# Fitting a helical minibinder to an MD-2-related protein

A tyrosine on one of the target's strands marks this binding site, its aromatic ring and polar hydroxyl set among prolines, leucines and valines. The target is an MD-2-related lipid-recognition domain-containing protein from the willistoni subgroup, and the sequence shown may be a single domain of it.

Target sequence: MLIQQLNVPTNVNAHFEFTNIKCTPLDEEFATFEYCYLKSVNRTYKYMSLKVNLLKSPITKIKVNIALMQRLSGYKPFLYNITVDACKLLANYKSANPVTKYLHGLFKPFSNMNHSCPYSDSIIVEKLPIDYLNTQLSLVLPFPKGDYAFYSNWYAYDINRADVRVYYTIS

The binder has 64 residues and meets the target with two helices joined by a loop.

Starting binder: QRREQEEREERYRRAQEALMEELEEYMREKEEEDEEISDEERQEREQIFLRRIFARAIEAQLSQ

A model of the two together, with the target as the first chain:
Amino acid sequence: MLIQQLNVPTNVNAHFEFTNIKCTPLDEEFATFEYCYLKSVNRTYKYMSLKVNLLKSPITKIKVNIALMQRLSGYKPFLYNITVDACKLLANYKSANPVTKYLHGLFKPFSNMNHSCPYSDSIIVEKLPIDYLNTQLSLVLPFPKGDYAFYSNWYAYDINRADVRVYYTIS
Amino acid sequence: QRREQEEREERYRRAQEALMEELEEYMREKEEEDEEISDEERQEREQIFLRRIFARAIEAQLSQ
């Protein structure tokens, strides 16, 4: 389908760029970050990677609270605050609600978090490129230009064990 | 300024509630229908739903 022939607004000039990533271990006896970084290979190829070492595994109960933040006078909730039971999602993926599947799909191809619980050893997101996120975010939401962040609070057995905050701009 | 911040928080709360209500209704309808459709048709329906609810939520949040 040719977008131009349908007069669909194109946001092909929207430019998503990683600006920061912050990984915070909240219980280092339970889990630690082996690494958590952004890499800029060149002006057009940037990615993020992180690895969590799971020190008390196997893990059978995982929840994530995800909030999309917009920077105004500070980072304020913008669009979503949703809590996902990750083990339930991964065990019943076909029947899961489409919002949680979309959010997981933002990193699924670059992560070993792609099977049902339990999880042992580590959880990894490896070389998640900004181009992939541009495609996924642009096809679903026409975001206004500005500074944004995904705040995610990760729970194992109902205790917040780690937080991951991914910062980006849309220009 | 504080009134403007409170109004923004109210818009966010209403948009969040509307999103969750629409999602709940989608899941109720899906339980009645999706057992007989193909995986490809299900994925298409999910994509259409996502675009609709996200566009509505963004519009509601920015509507002032």

Computation, with no measurement involved, supplies every structure here and every verdict on whether binding rises, falls or holds. Each mutant is built from the incumbent, the best design so far, and compared with it. All substitutions are in the binder.

## Lysine in place of Arg8, valine in place of Ile58

Binder Arg8 rests against target Leu72, and Ile58 against target Leu79 and Leu141. What is the expected binding outcome of these substitutions?

Result: Probably diminished binding. Lys8 finds no lasting partner, Val58 meets target Phe143 instead, and binder Tyr12 loses target Phe78 and Leu79. Although charge and hydrophobic character are kept, the smaller side chains may fit the target less closely.

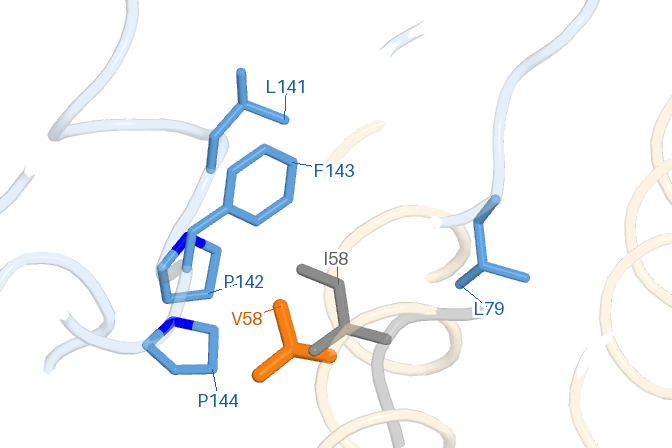
Valine (orange) in place of Ile58 (gray), with target Leu79, Leu141 and Phe143 in blue. Each close-up shows one of several predicted models, with close polar atoms joined by dashes; the description keeps to bonds found in a majority of the models.

## Isoleucine in place of Leu19, glutamine in place of Arg51, proline in place of Ile58

Leu19 touches target Tyr80, and Ile58 target Leu79 and Leu141. Arg51 lies along target Leu139 and Val140, hydrogen-bonding to the former's backbone. If the binder carried these substitutions, would its predicted binding get stronger?

Result: No, it is predicted to weaken, and the binder sits differently. Ile19 touches target Leu79 and Tyr80, Gln51 moves to target Val8, and Pro58 has no stable contact. Proline lacks the backbone hydrogen that a helix uses for bonding, so it may distort the second helix.

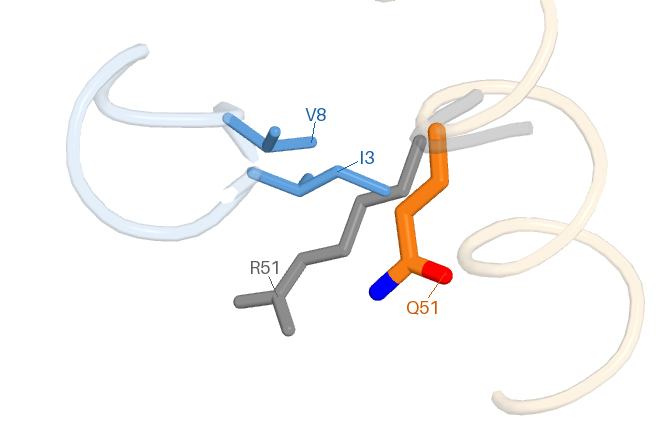
Glutamine in place of Arg51, with target Ile3 and Val8 and the old binder overlaid on the new pose.

## Valine in place of Tyr12, tyrosine in place of Phe49, valine in place of Arg51

Tyr12 covers target Pro77, Phe78 and Leu79 and bonds to the backbone of target Tyr80. Phe49 touches target Pro98, and Arg51 target Leu139 and Val140. Does this mutant cost any binding?

Result: Yes, a large loss is predicted. The binder cannot be placed reliably, so its new contacts are unknown. Valine is short and favors helices poorly, and it probably cannot match the reach of either Tyr12 or Arg51.

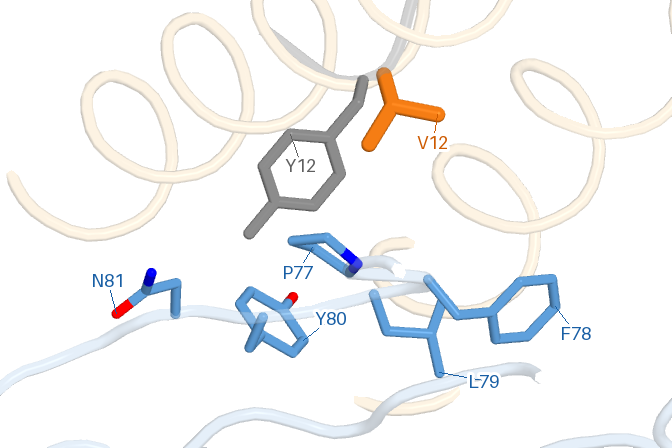
Valine in place of Tyr12, with target Pro77 through Asn81.

## Glutamate in place of Arg8, tryptophan in place of Leu50

Arg8 touches target Leu72, while Leu50 nestles among target Pro98, Val99 and Tyr102. Do these substitutions push affinity up or down?

Result: Far down, by prediction, with no dependable bound arrangement. Tryptophan may be too bulky for the space leucine fills, though the charge reversal at binder position 8 could also contribute.

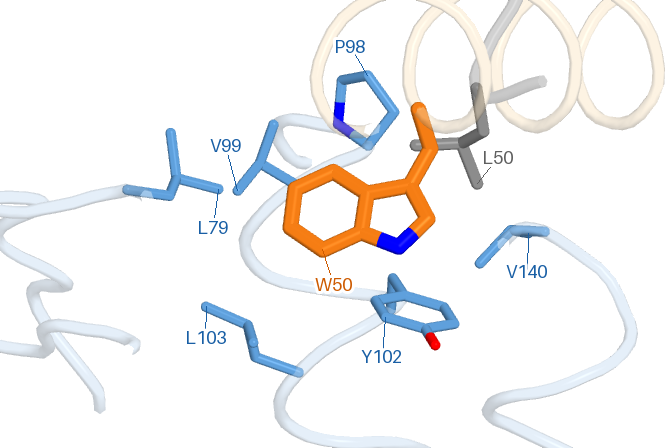
Tryptophan in place of Leu50, with target Pro98, Val99, Tyr102 and Val140.

## Glutamate in place of Gln5, tyrosine in place of Gln16

Gln5 only grazes target Lys76. Gln16 rests on target Asn81 and hydrogen-bonds to its backbone. What do these substitutions do to the strength of the complex?

Result: They are predicted to strengthen it, and both carry forward in a new incumbent. Glu5 forms a salt bridge with target Lys76. Tyr16 keeps glutamine's interactions and adds contact with target Tyr80. Elsewhere, binder Phe54 gains target Leu79. Charge pairing and broader coverage of the strand are both plausible causes, and this mutant cannot separate them.

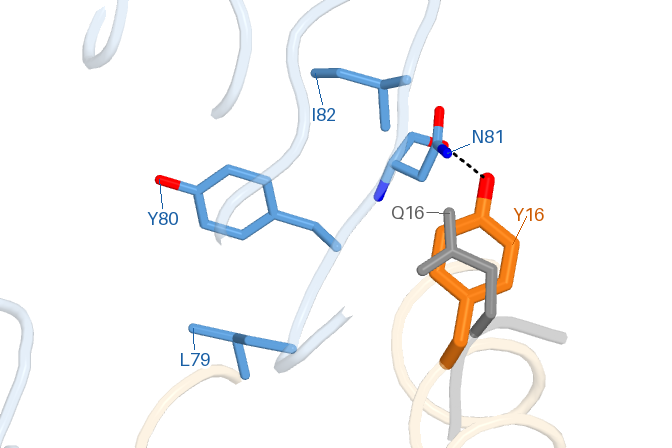
Tyrosine in place of Gln16, with target Leu79, Tyr80, Asn81 and Ile82.

## Isoleucine in place of Tyr12, aspartate in place of Leu50

Tyr12 spans target Pro77 to Leu79, and Leu50 contacts target Pro98, Val99, Tyr102 and Val140. Assume both substitutions are introduced. Is binding predicted to drop?

Result: Yes, it is predicted to drop steeply, and no trustworthy complex emerges. Burying aspartate among nonpolar groups would strip water from its charge without supplying a partner. Losing the ring at binder position 12 may add to the damage.

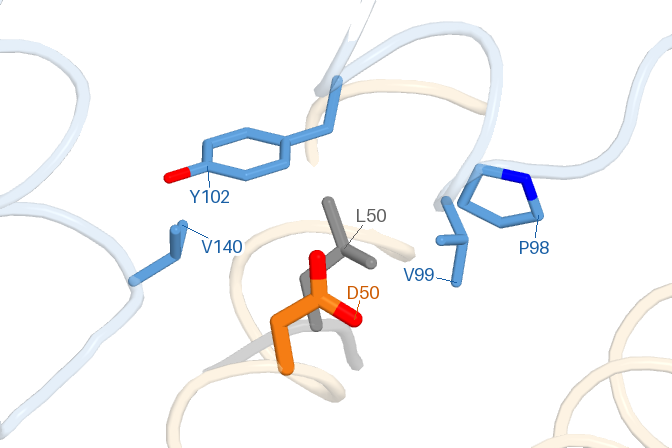
Aspartate in place of Leu50, overlaid on the incumbent's pose, with target Pro98, Val99, Tyr102 and Val140.

## Leucine in place of Ile58, valine in place of Gln61

Ile58 lies against target Phe78 and Leu79. Gln61 touches the same phenylalanine and hydrogen-bonds to the backbone of target Leu79. What binding outcome is expected?

Result: Probably diminished binding. Leu58 turns to target Val8 and Pro142, and Val61 to target Phe143 and Pro144, while binder Tyr12 and Phe54 lose target Leu79. Valine's side chain cannot hydrogen-bond, which may help this end of the helix drift from the strand toward the target's loops.

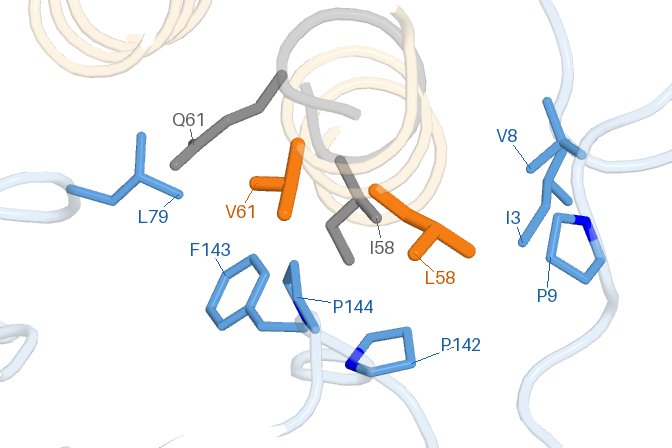
Leucine in place of Ile58 and valine in place of Gln61, with target Val8, Leu79 and Pro142 through Pro144 and the old binder overlaid on the new pose.

## Leucine in place of Glu5, alanine in place of Leu23 and Glu46

Glu5 pairs with target Lys76, and Leu23 touches target Asn97 and Val99. Glu46 rests on target Pro98 and pairs with target Lys101. Would these substitutions make binding stronger?

Result: No, it is expected to weaken greatly, and the binder's position becomes uncertain. The likely cause is the combined loss of salt bridges and nonpolar bulk, with no single substitution identifiably responsible.

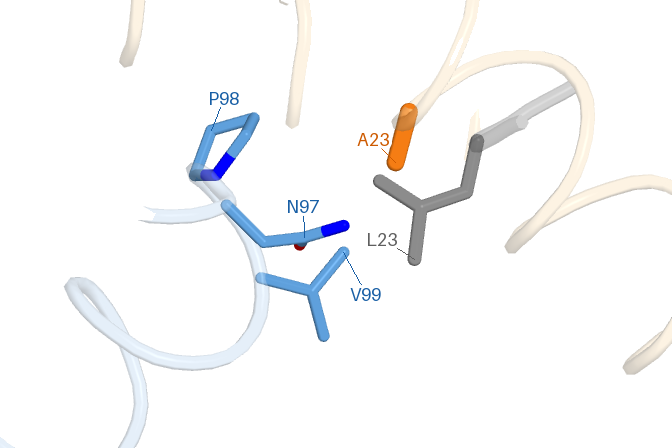
Alanine in place of Leu23, with target Asn97, Pro98 and Val99.

## Lysine in place of Leu23, glutamate in place of Tyr26 and Arg51

Leu23 meets target Asn97 and Val99, and Tyr26 target Pro98. Arg51 touches target Val140 and bonds to the backbone of target Leu139. Is there a cost in binding?

Result: Yes, a heavy predicted cost, with no credible placement of the binder. The new charges would face largely nonpolar surface, and glutamate's side chain cannot donate arginine's hydrogen bond. Either could undermine the fit.

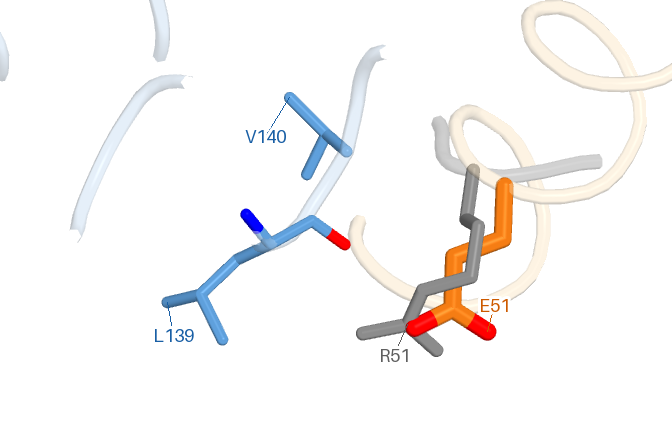
Glutamate in place of Arg51, overlaid on the incumbent's pose, with target Leu139 and Val140.

## Phenylalanine in place of Tyr12, aspartate in place of Glu46, glycine in place of Ala55

Tyr12 covers target Pro77 to Leu79, Glu46 engages target Pro98 and Lys101, and Ala55 has no regular partner. Does affinity move up or down?

Result: Neither direction, the prediction suggests, so the incumbent stays. Phe12 covers the same stretch plus target Tyr80, Asp46 keeps glutamate's contacts, including the salt bridge, and Gly55 brushes target Leu141. An aromatic ring and a negative charge appear to preserve what matters at binder positions 12 and 46.

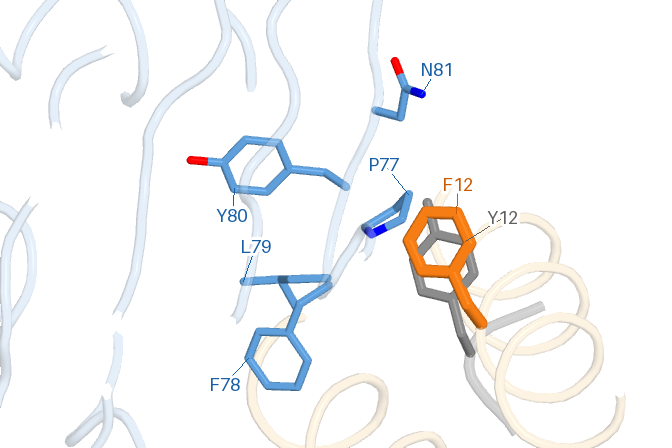
Phenylalanine in place of Tyr12, with target Pro77 through Asn81.

## Phenylalanine in place of Leu50, proline in place of Phe54

Both binder residues contact target Val99, Tyr102 and Val140. Leu50 also reaches target Pro98, and Phe54 target Leu79, Tyr80 and Leu141. What happens to the strength of the complex?

Result: Its computed strength falls sharply, leaving no reliable structure. Proline removes a ring that bridges several target segments and probably bends the helix, while Phe50 may crowd its neighbors.

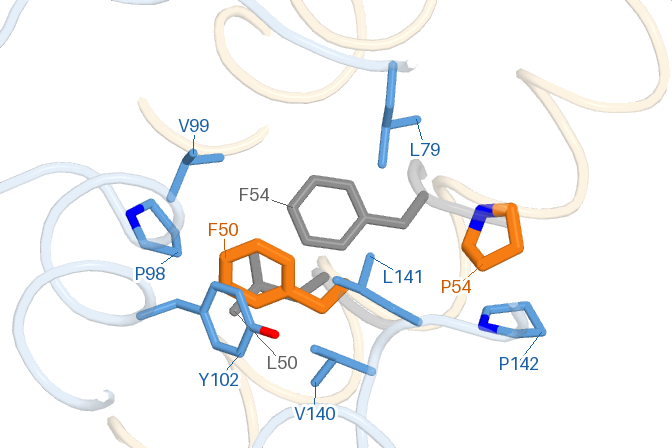
Proline in place of Phe54 and phenylalanine in place of Leu50, overlaid on the incumbent's pose, with target Leu79, Val99, Tyr102 and Val140.

## Lysine in place of Arg8, methionine in place of Ile53 and Phe54

Arg8 touches target Leu72, near the similarly charged target Lys76. Ile53 skims target Val99, and Phe54 fills the patch around target Leu79, Val99 and Leu141. With these substitutions, is binding predicted to drop?

Result: Yes, a large drop is predicted. Met53 settles against target Val99, but Lys8 has no consistent contact and Met54 reaches only target Val140 and Phe143. A flexible hydrophobic chain seems a poor replacement for the broad ring, although Lys8 may share responsibility.

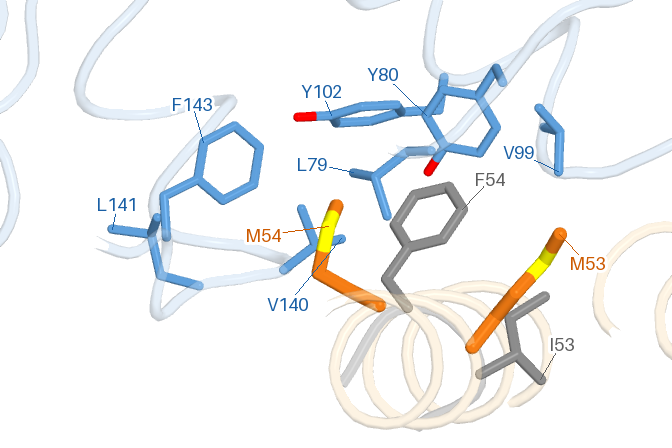
Methionine in place of Phe54 and Ile53, with target Leu79, Val99, Val140 and Phe143.

## Aspartate in place of Met20, isoleucine in place of Asp34, methionine in place of Phe49

Met20 scarcely reaches target Ile82, Asp34 sits in the binder's loop without a target partner, and Phe49 touches target Pro98. What is the expected outcome?

Result: Probably improved binding, and all three substitutions pass into the new incumbent. Asp20 lies against target Tyr80 and hydrogen-bonds to it, while binder Leu19 and Leu23 gain contact with that tyrosine and Phe54 loses it. Met49 keeps target Pro98, and Ile34 remains unengaged. A carboxylate suits a tyrosine hydroxyl, making Asp20 a plausible contributor, though it is not tested alone.

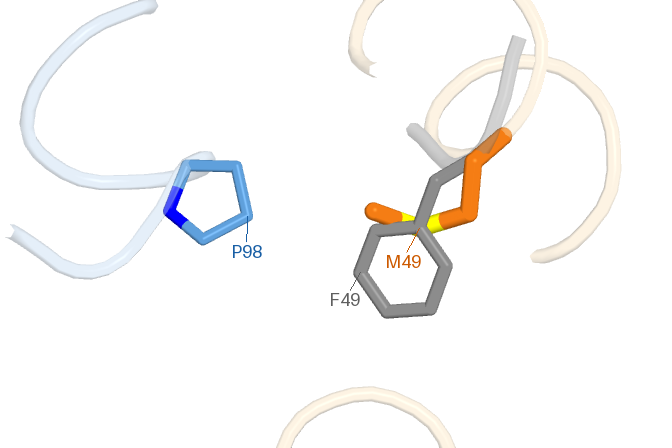
Methionine in place of Phe49, with target Pro98.

## Leucine in place of Arg42, glutamine in place of Arg51, glycine in place of Ala57

Arg42 has no lasting contact, and Ala57 grazes target Leu79. Arg51 bonds to the backbones of target Ser138 and Leu139 and touches target Val140. Would this mutant bind more strongly?

Result: No, its modelled binding is much weaker. Leu42 meets target Lys94, Gln51 keeps arginine's partners except target Ser138, and Gly57 still grazes target Leu79. The binder shifts, and its Tyr12 loses target Pro77 and Phe78. Shorter reach at position 51 or a helix loosened by Gly57 could explain the slip.

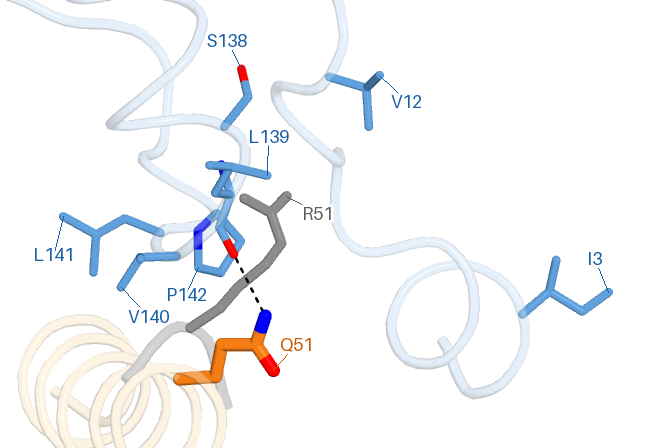
Glutamine in place of Arg51, with target Ser138, Leu139 and Val140.

## Methionine in place of Glu9, asparagine in place of Tyr16, phenylalanine in place of Met49

Glu9 has no regular partner, and Met49 touches target Pro98. Tyr16 rests on target Tyr80 and Asn81, bonding to the latter's backbone. Do these substitutions cost anything?

Result: No, predicted binding holds, and the incumbent stays. Asn16 touches target Tyr80 and bonds to the backbones of target Leu79 and Asn81, perhaps compensating for the missing ring. Met9 brushes target Pro77, and Phe49 keeps target Pro98.

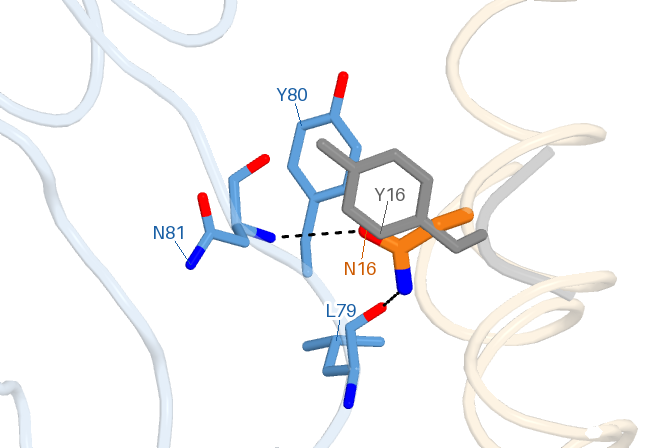
Asparagine in place of Tyr16, with target Leu79, Tyr80 and Asn81.

## Glycine in place of Ala57, valine in place of Gln61

Ala57 lightly touches target Leu79, while Gln61 lies against that leucine and bonds to its backbone. Which way do these substitutions push affinity?

Result: Down, by a wide predicted margin. Gly57 skims target Phe78 and Leu79, and Val61 meets target Phe78 but lacks the hydrogen bond. On the other helix, binder Leu19, Asp20 and Leu23 lose interactions with target Tyr80. Added flexibility and a missing polar anchor may together unsettle the interface.

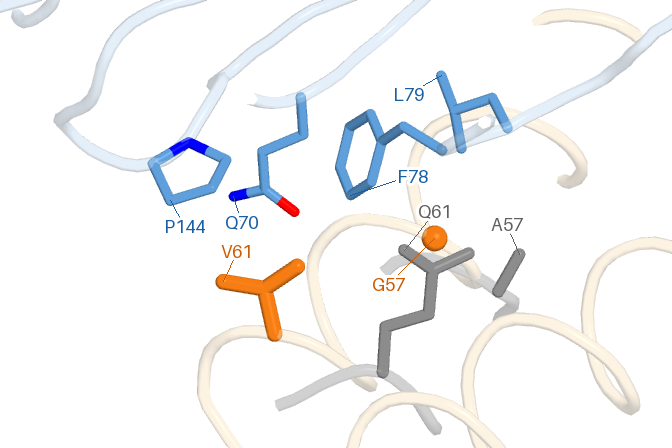
Valine in place of Gln61 and glycine in place of Ala57, with target Phe78 and Leu79 and the old binder overlaid on the new pose.

## Asparagine in place of Tyr16, methionine in place of Leu19, phenylalanine in place of Tyr26

Tyr16 engages target Tyr80 and Asn81, Leu19 target Tyr80, and Tyr26 target Pro98. What do these substitutions do to the complex?

Result: They are predicted to weaken it greatly. Asn16 retains only the backbone bond to target Asn81, while Met19 and Phe26 keep their predecessors' partners. These local contacts do not explain so large a fall, especially as Asn16 is tolerated in an earlier mutant. Indirect effects may matter, since binder Asp20 loses its hydrogen bond to target Tyr80 and binder Leu23 leaves that ring.

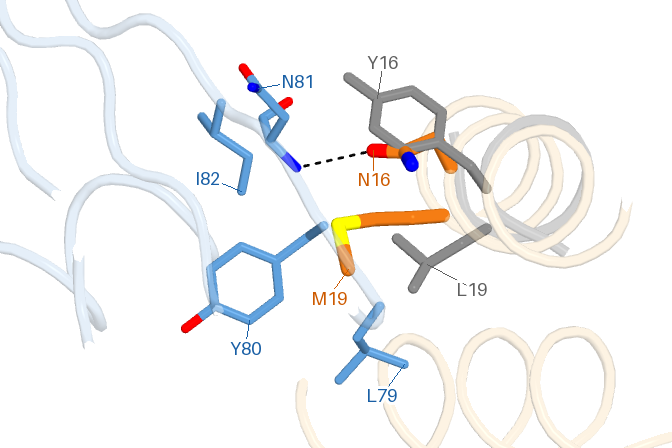
Asparagine in place of Tyr16 and methionine in place of Leu19, with target Leu79 through Ile82.

## Which design comes out best?

The last incumbent carries glutamate in place of Gln5, tyrosine in place of Gln16, aspartate in place of Met20, isoleucine in place of Asp34 and methionine in place of Phe49. It is predicted to bind far better than the starting design, with a confidently modelled interface.

Final binder: QRREEEEREERYRRAYEALDEELEEYMREKEEEIEEISDEERQEREQIMLRRIFARAIEAQLSQ

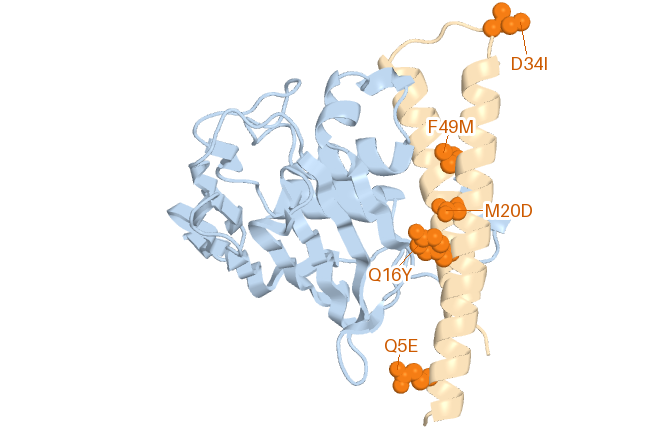
The whole final complex, with the target pale blue, the binder pale orange and side chains that differ from the start as orange spheres.

## What does this target want from a binder?

Every mutant combines substitutions, so preferences at single positions are inferences. The predictions favor a closely fitted hydrophobic center: binder Leu50 against target Pro98, Val99 and Tyr102, binder Phe54 bridging target Leu79, Val99, Val140 and Leu141, and binder Ile58 beside target Phe78 and Leu79.

Along the target's strand, they favor an aromatic ring at binder position 12 and hydrogen-bonding side chains at 16 and 61. Target Tyr80 seems best served by binder Asp20 as a polar partner, flanked by Leu19 and Leu23. At the edges, acidic residues at binder positions 5 and 46 complement target Lys76 and Lys101, and binder Arg51 reaches the backbone of target Ser138 and Leu139. Binder position 49 accepts methionine or phenylalanine.

The predictions disfavor binders with a charge or a large ring at position 50, no ring at 12 or 54, a shorter side chain at 51, charges at 23 and 26, glycine at 57, valine at 61, or proline within the second helix.